The surface that this nanobody covers on the bacterial protein YahA is made up of the start of the chain, the helix that follows it, and a nearby loop that offers exposed backbone alongside charged and hydrophobic side chains.

The target sequence is: MIAQTILQQIGGRRFAAMTGSRDFINMGNGLRMSLAKNKTSANRLDITYDEGLDLYNMRFYRKTFSKKTFECNTKDIAGYEGVYCDMLEDIFTQVTGLYTRF

The starting nanobody is: QVQLQESGGGLVQAGGSLRLSCAASGRSVSDYGMGWFRQAPGKEREFVATISVIGGRTYYTDSVKGRFTISRDNAKNTVYLQMNSLKPDDTAVYYCAASHYLDRPLTRASEYAYWGQGTQVTVSS

The predicted pose of the binder on its target:
């Protein structure tokens, strides 16, 4: 399963404990997570697998629900294409300011 | 899309055992948080048991702890509910459900995206 592979590559339970990320969701083609408070307004990260390149895309975004309009709103914060699996943690820290290891 | 089909329900005497099966098709059960819910006549659907993807963590509603066991057989693409020491209060339609969440036991029906049709379990005294 690609979602479980991505989670292992980004650090698994260590990553979740260190960053406070939670609610990991299998997207079919990737992994979605909820982000803890960080230096950006992003509260979600999608990591999707590009099968043709054997590389990942990362999408940091904010998803909110307006009680006034009863609408979900999505705002892209940062995006990275063609990411090697060993760069997932570094990009995560660069964007969020949250460390993935001691 | 995963499709779920329950089986193994039936009539059983109090104190007896049943094993429910939830056969999956279209996708692997290893990709989903899996749960069992039940609904007795005139009552709301209630959580029974769940098993997470990550860590295979299980959680049970209090009334079934120590009597019921949820398990997963990836080779058969099937989830089971072993029900021991059955009581008349366990009488219900049992539903299998699958969730996209990976990292925790899920006890709310709203967290499950895919549902089976249900299988009847009747426990007589």
């Amino acid at each position: 399963m690609i979602a479980q592979t991505i989670l292992q590559q980004i650090g698994g339970r260590r990553f979740a404990a260190m960053t406070g990320s939670r609610d990991f969701i299998n997207m079919g083609n990737g992994l979605r997570m909820s982000l803890a408070k960080n230096k950006t307004s992003a509260n979600r990260l999608d990591i999707t697998y590009d099968e043709g390149l054997d590389l990942y895309n990362m999408r940091f975004y904010r998803k909110t629900f307006s009680k006034k309009t009863f609408e979900c709103n999505t705002k892209d914060i940062a995006g990275y294409e063609g990411v090697y699996c060993d760069m997932l943690e570094d990009i995560f820290t660069q964007v969020t300011g949250l460390y993935t290891r001691f | 899309q995963v499709q779920l089909q329950e089986s193994g329900g039936g009539l059983v005497q109090a104190g007896g055992s049943l094993r429910l099966s939830c056969a999956a098709s279209g996708r692997s059960v290893s990709d989903y948080g899996m749960g069992w819910f039940r609904q007795a006549p005139g009552k709301e659907r209630e959580f029974v048991a769940t098993i997470s993807v990550i860590g295979g963590r299980t959680y049970y509603t209090d009334s079934v702890k120590g009597r019921f066991t949820i398990s997963r057989d990836n080779a058969k693409n099937t989830v089971y509910l072993q029900m021991n020491s059955l009581k008349p209060d366990d009488t219900a339609v049992y539903y299998c459900a699958a969730s996209h969440y990976l990292d925790r036991p899920l006890t709310r029906a709203s967290e499950y995206a895919y549902w089976g049709q249900g299988t009847q379990v009747t426990v007589s005294s």

Residues are numbered sequentially along each chain, not by an antibody scheme. All structures here are computed, and so is every verdict on whether binding rises, falls or holds.

At the outset, the nanobody's CDR1 lies by the target's Met1, Gln4 and Asn26, CDR2 rests on Gln4 and Leu7, and CDR3 runs along the loop from Asp23 to Asn26. Mutations are always in the nanobody, and each mutant is compared with its parent, the best design up to that point.

D31H, in CDR1, is expected to make a weaker binder. The parent's Asp31 lies against the target's Met1 and hydrogen-bonds through its backbone to Asn26. The mutant has no reliable pose, but a small acid plausibly suits the start of the target's chain better than a ring does.

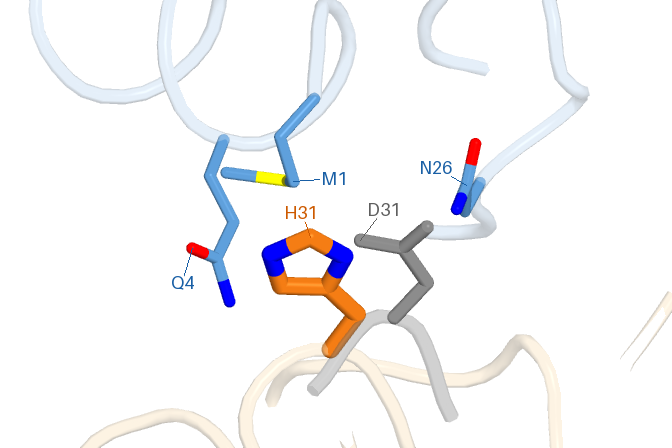
D31H beside the target's Met1, Gln4 and Asn26, with the old side chain in gray, the new one in orange and target residues in blue. Each close-up shows one of several predicted models, with close polar atoms joined by dashes; the text follows the consensus of the predictions, so the two can differ.

With G55D, in CDR2, the nanobody is expected to bind more strongly. Gly55 had no lasting contact, whereas Asp55 settles against the target's Arg13, probably helped by their opposite charges. In CDR1, Ser30 loses a backbone hydrogen bond to the target's Gln4, while the Asp31 side chain gains bonds to the backbone of Met1, Ile2 and Gln4. This mutant becomes the parent.

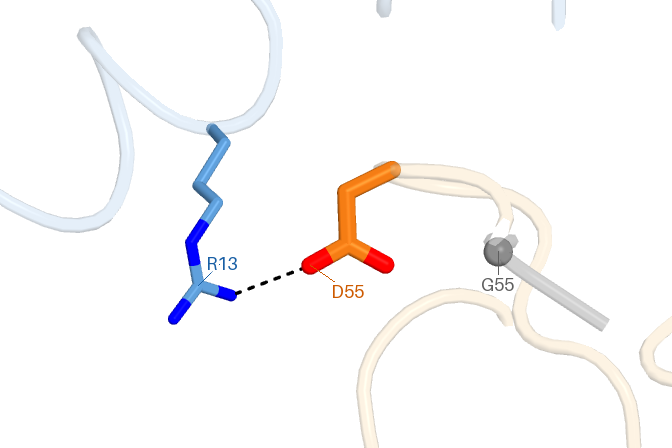
G55D and the target's Arg13.

L102F, in CDR3, gives what is expected to be a much weaker binder. Leu102 nestles against the target's Leu7 and Phe24 and pairs backbone to backbone with Phe24. Phenylalanine is also hydrophobic, yet no dependable complex emerges, suggesting that the site cannot fit a larger, rigid ring.

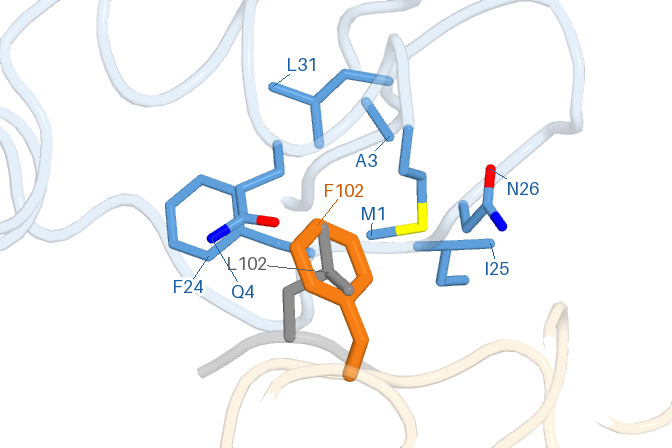
L102F among target residues including Ala3, Gln4 and Phe24.

The L102Y+D103I mutant is expected to be a far weaker binder. Besides putting a ring at 102, it removes Asp103, whose side chain hydrogen-bonds to the backbone of the target's Asp23 and Phe24. Isoleucine cannot do that. The pose becomes uncertain, and either mutation could be responsible.

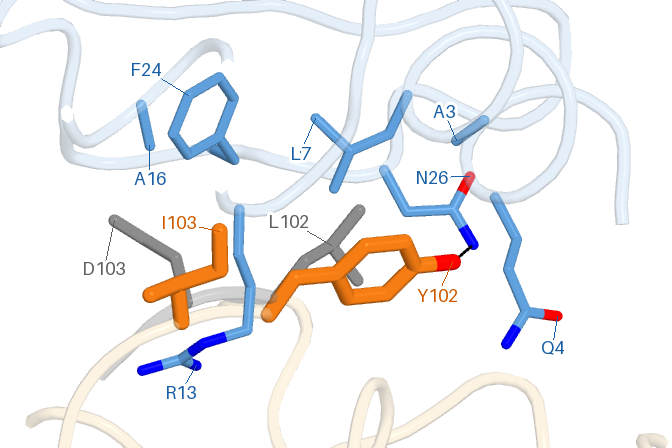
L102Y+D103I with target residues including Leu7, Arg13 and Phe24.

For Y32L+D103Q, the expectation is a much weaker binder. Tyr32 in CDR1 only grazes the target's Asn26. Glutamine at 103 stays polar but is longer and neutral, so it may not reproduce the aspartate's grip on the loop backbone. No trustworthy pose is found, and the two effects cannot be separated.

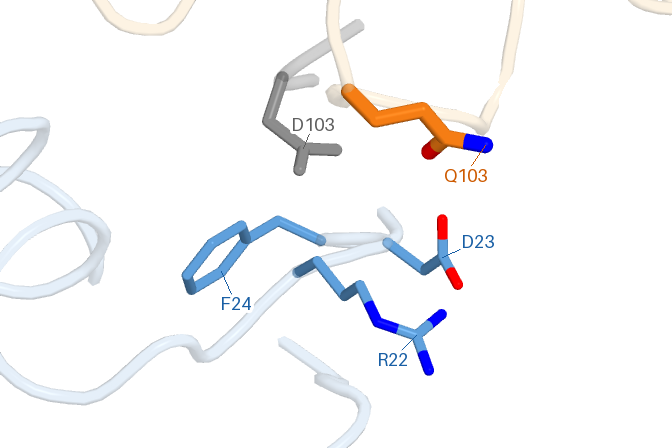
D103Q, laid onto the parent's pose, near the target's Arg22, Asp23 and Phe24.

H100R, in CDR3, is expected to yield a stronger binder. Both residues pair backbone to backbone with the target's Asn26, and arginine actually gives up a bond that the histidine side chain made to that backbone. The contacts therefore do not explain the gain. Arg100 is carried forward.

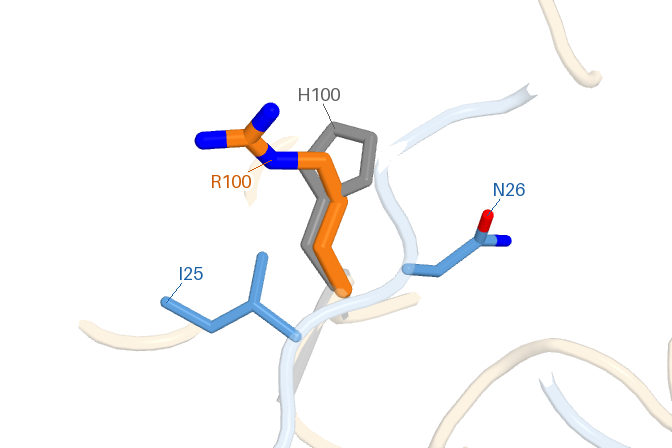
H100R beside the target's Ile25 and Asn26.

G56D leaves expected binding essentially unchanged. Neither glycine nor aspartate at this CDR2 position keeps in touch with the target, so the benefit of an acid at 55 seems to depend on exact placement. The parent stays.

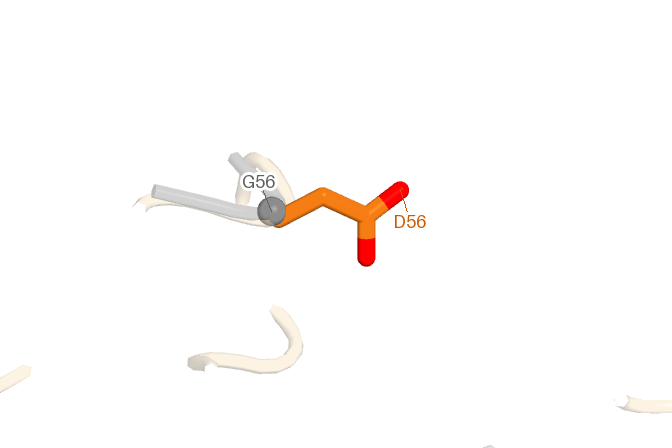
G56D, with no target residue close enough to be drawn.

The R100W mutant is expected to bind far more weakly. Its backbone bond to the target's Asn26 survives, while the nanobody's Leu102 loses contact with Ala3 and picks up Ile25. The bulky indole may nudge CDR3 out of place, though so modest a shift hardly accounts for so large a drop.

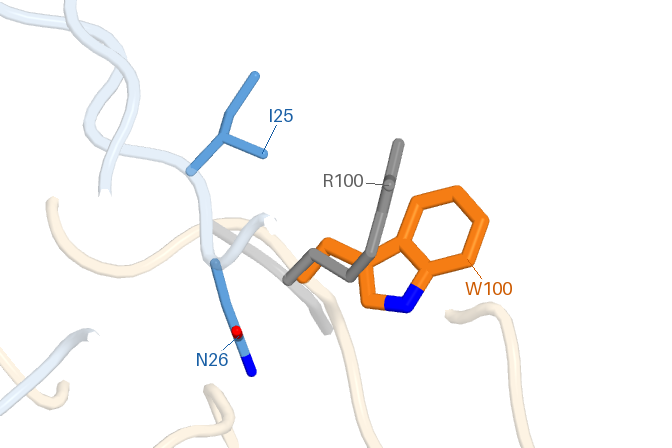
R100W beside the target's Ile25 and Asn26.

From R100D+D103R, a much weaker binder is expected. An arginine at 103 might seem attractive, since the parent's Asp103 sits close to the like-charged Asp23 of the target. But arginine cannot accept hydrogen bonds from the loop backbone as aspartate can. With the charge at 100 also reversed and no credible pose, the cause remains open.

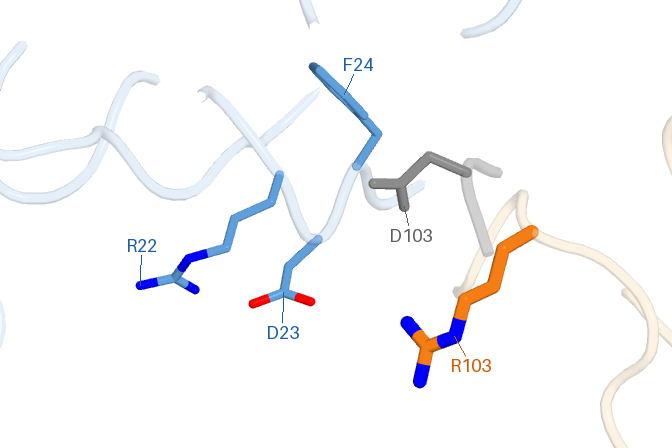
D103R near the target's Arg22, Asp23 and Phe24.

R100H+R108G is expected to be a weaker binder. His100 recovers its side-chain bond to the backbone of the target's Asn26, and Leu102 slips off Ala3. Position 108 in CDR3 has no stable contact before or after. The result agrees with the earlier preference for Arg100, although Gly108 may contribute.

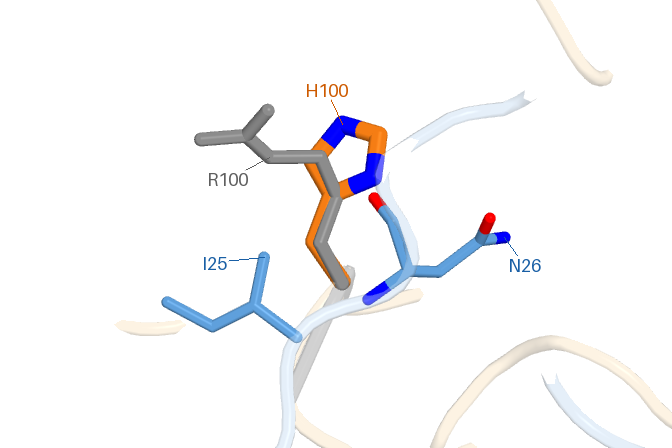
R100H with the target's Ile25 and Asn26.

S28D+Y101F is expected to bind about as well as the parent. Ser28 in CDR1 just brushes the target's Met1, while Asp28 hydrogen-bonds to its backbone. Phe101 keeps the tyrosine's contact with the target's Ile25 but loses Asp23. These effects may cancel, or both may be minor, and neither mutation is kept.

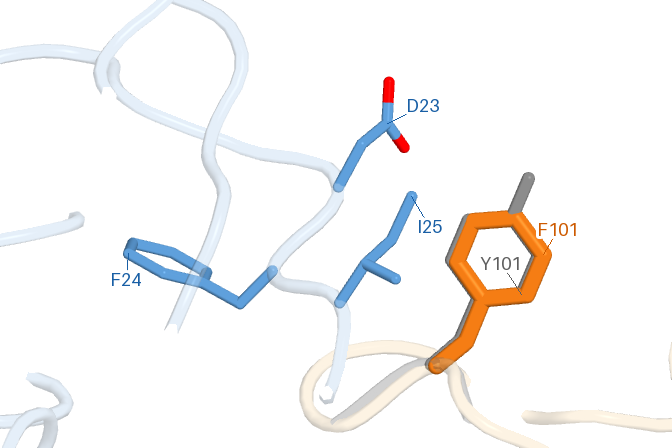
Y101F by the target's Asp23, Phe24 and Ile25.

Y32N+L102F produces a mutant expected to be a far weaker binder. Tyr32's light touch on the target's Asn26 and Leu102's packing against Ala3, Leu7 and Phe24 give way to an unsettled pose. L102F alone was similarly damaging, so little can be learned about Asn32.

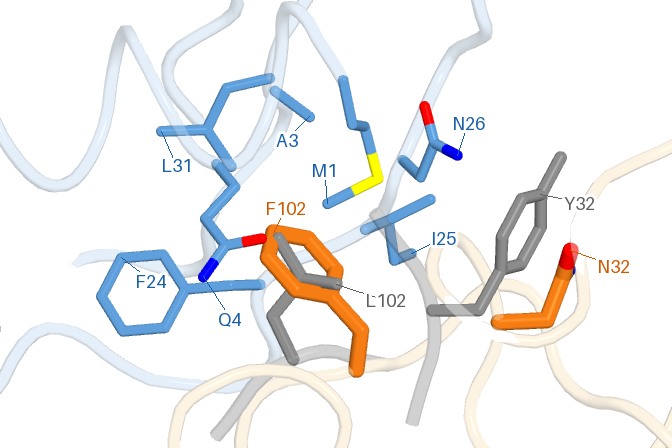
Y32N+L102F amid target residues including Ala3, Phe24 and Asn26.

With S30T+D103L, expected binding is much weaker. Ser30 merely skims the target's Met1 and Gln4, and threonine is a mild substitute. Leucine resembles aspartate in shape but cannot hydrogen-bond to the backbone of the target's Asp23 and Phe24. That makes it the likelier reason no convincing pose appears, though it is not tested alone.

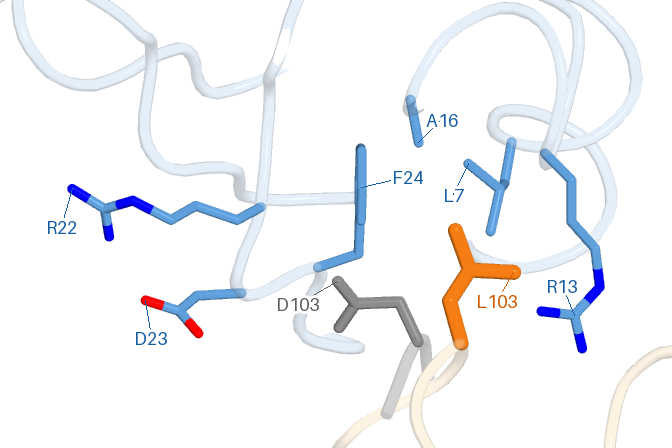
D103L with target residues including Arg22, Asp23 and Phe24.

D31I is expected to make a much weaker binder. The parent's Asp31 bonds to the backbone of the target's Met1, Ile2 and Gln4. The first turn of a helix exposes amide NH groups, which are natural partners for a carboxylate. Isoleucine offers them nothing, which probably explains the lack of a reliable pose and fits the histidine result.

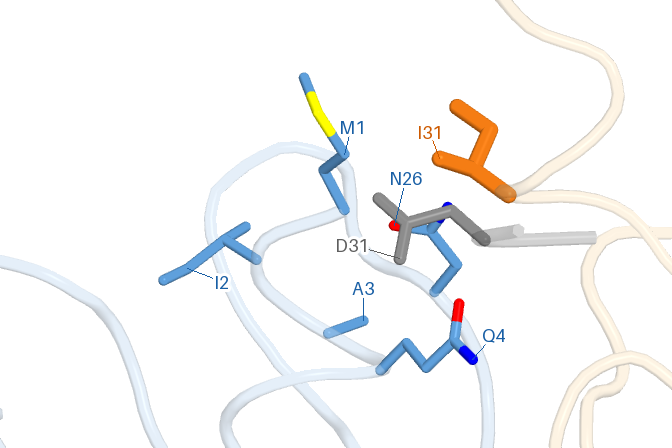
D31I beside the target's Met1 to Gln4 and Asn26.

The expectation for D55Y is a far weaker binder. In this parent, Asp55 forms a salt bridge with the target's Arg13. Tyrosine removes the charge and adds bulk, and either change could be why the complex is no longer modelled with confidence.

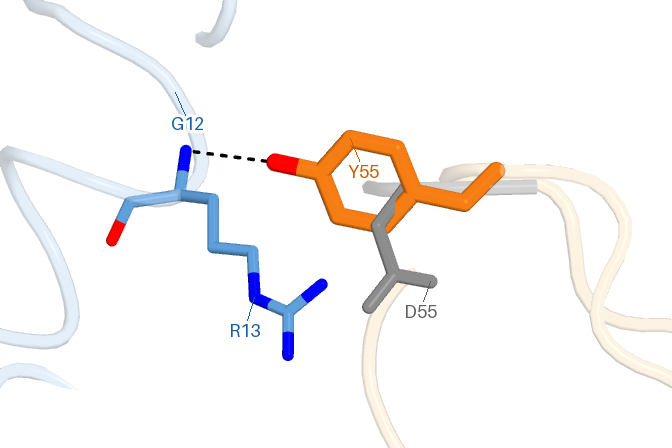
D55Y near the target's Gly12 and Arg13.

R57S+P105L is expected to be a much stronger binder. Neither position, 57 in CDR2 or 105 in CDR3, holds a steady contact before or after. The gains appear elsewhere: Asp31 now touches the target's Ala3 and bonds to its backbone, and Leu102 adds Ile25. Arg57 lay near the target's Arg13 in the starting design, so removing it may ease repulsion, while replacing proline may let CDR3 settle. Neither idea is tested separately, and both mutations pass into the new parent.

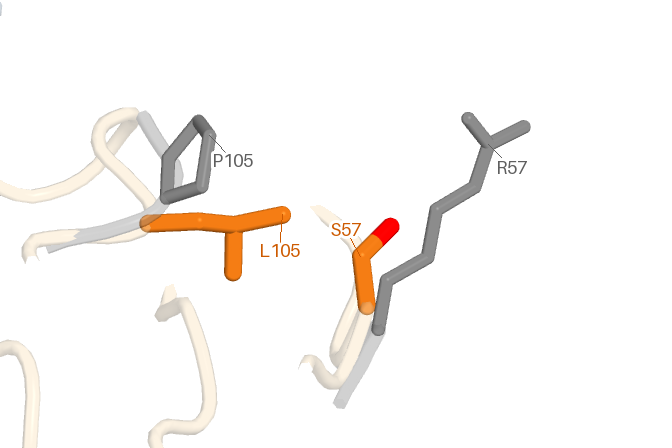
R57S+P105L, with no target residue near enough to be drawn.

For D55G+A109E, a much weaker binder is expected. The salt bridge to the target's Arg13 dwindles to a glancing contact, and Asp31 loses its hold on Ile2 and Ala3. Position 109 in CDR3 has no persistent contact with either side chain. Losing Asp55 is the likelier cause, given its earlier benefit, but Glu109 may play a part.

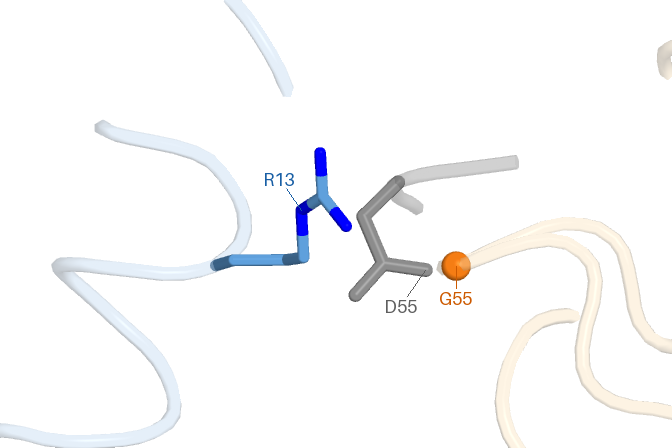
D55G and the target's Arg13.

L102P is expected to bind far more weakly. The parent's Leu102 contacts the target's Ala3, Leu7, Phe24, Ile25 and Asn26, and pairs with the Phe24 backbone. Proline has less reach, lacks a backbone NH and constrains the loop, any of which could explain the absence of a dependable pose.

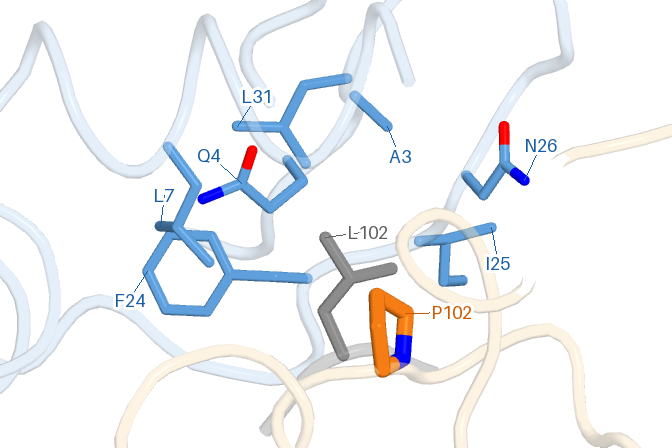
L102P, laid onto the parent's pose, among target residues including Ala3, Leu7 and Phe24.

The best design overall carries G55D+R57S+H100R+P105L. It has a confidently modelled interface and is expected to be a much stronger binder than the starting nanobody.

Its sequence is: QVQLQESGGGLVQAGGSLRLSCAASGRSVSDYGMGWFRQAPGKEREFVATISVIDGSTYYTDSVKGRFTISRDNAKNTVYLQMNSLKPDDTAVYYCAASRYLDRLLTRASEYAYWGQGTQVTVSS

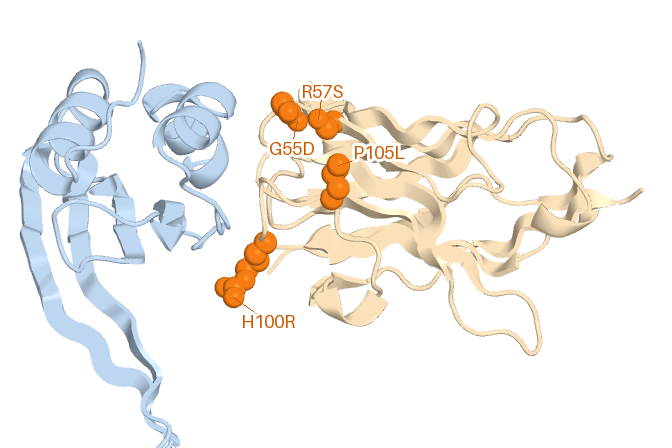
The whole final complex, with the target in pale blue, the nanobody in pale orange and the side chains that differ from the start as orange spheres.

For this target, the predictions favor a binder with an aspartate at 31 to meet the backbone from Met1 to Gln4, another at 55 to pair with Arg13, and a leucine at 102 to fit among Ala3, Leu7 and Phe24. They also support keeping Asp103 against the loop backbone despite the target's nearby Asp23, although it was only ever changed alongside another residue. Arginine is preferred at 100, and serine at 57 and leucine at 105 are favored as a pair.

The nanobody's Val53, Ile54 and Arg104 were never varied, but they supply packing against the helical region and a salt bridge to Asp23. An aromatic ring at 101 rests on the target's Ile25. The changes the predictions argue against are aromatics or proline at 102, tryptophan at 100, and giving up the aspartates at 31, 55 or 103.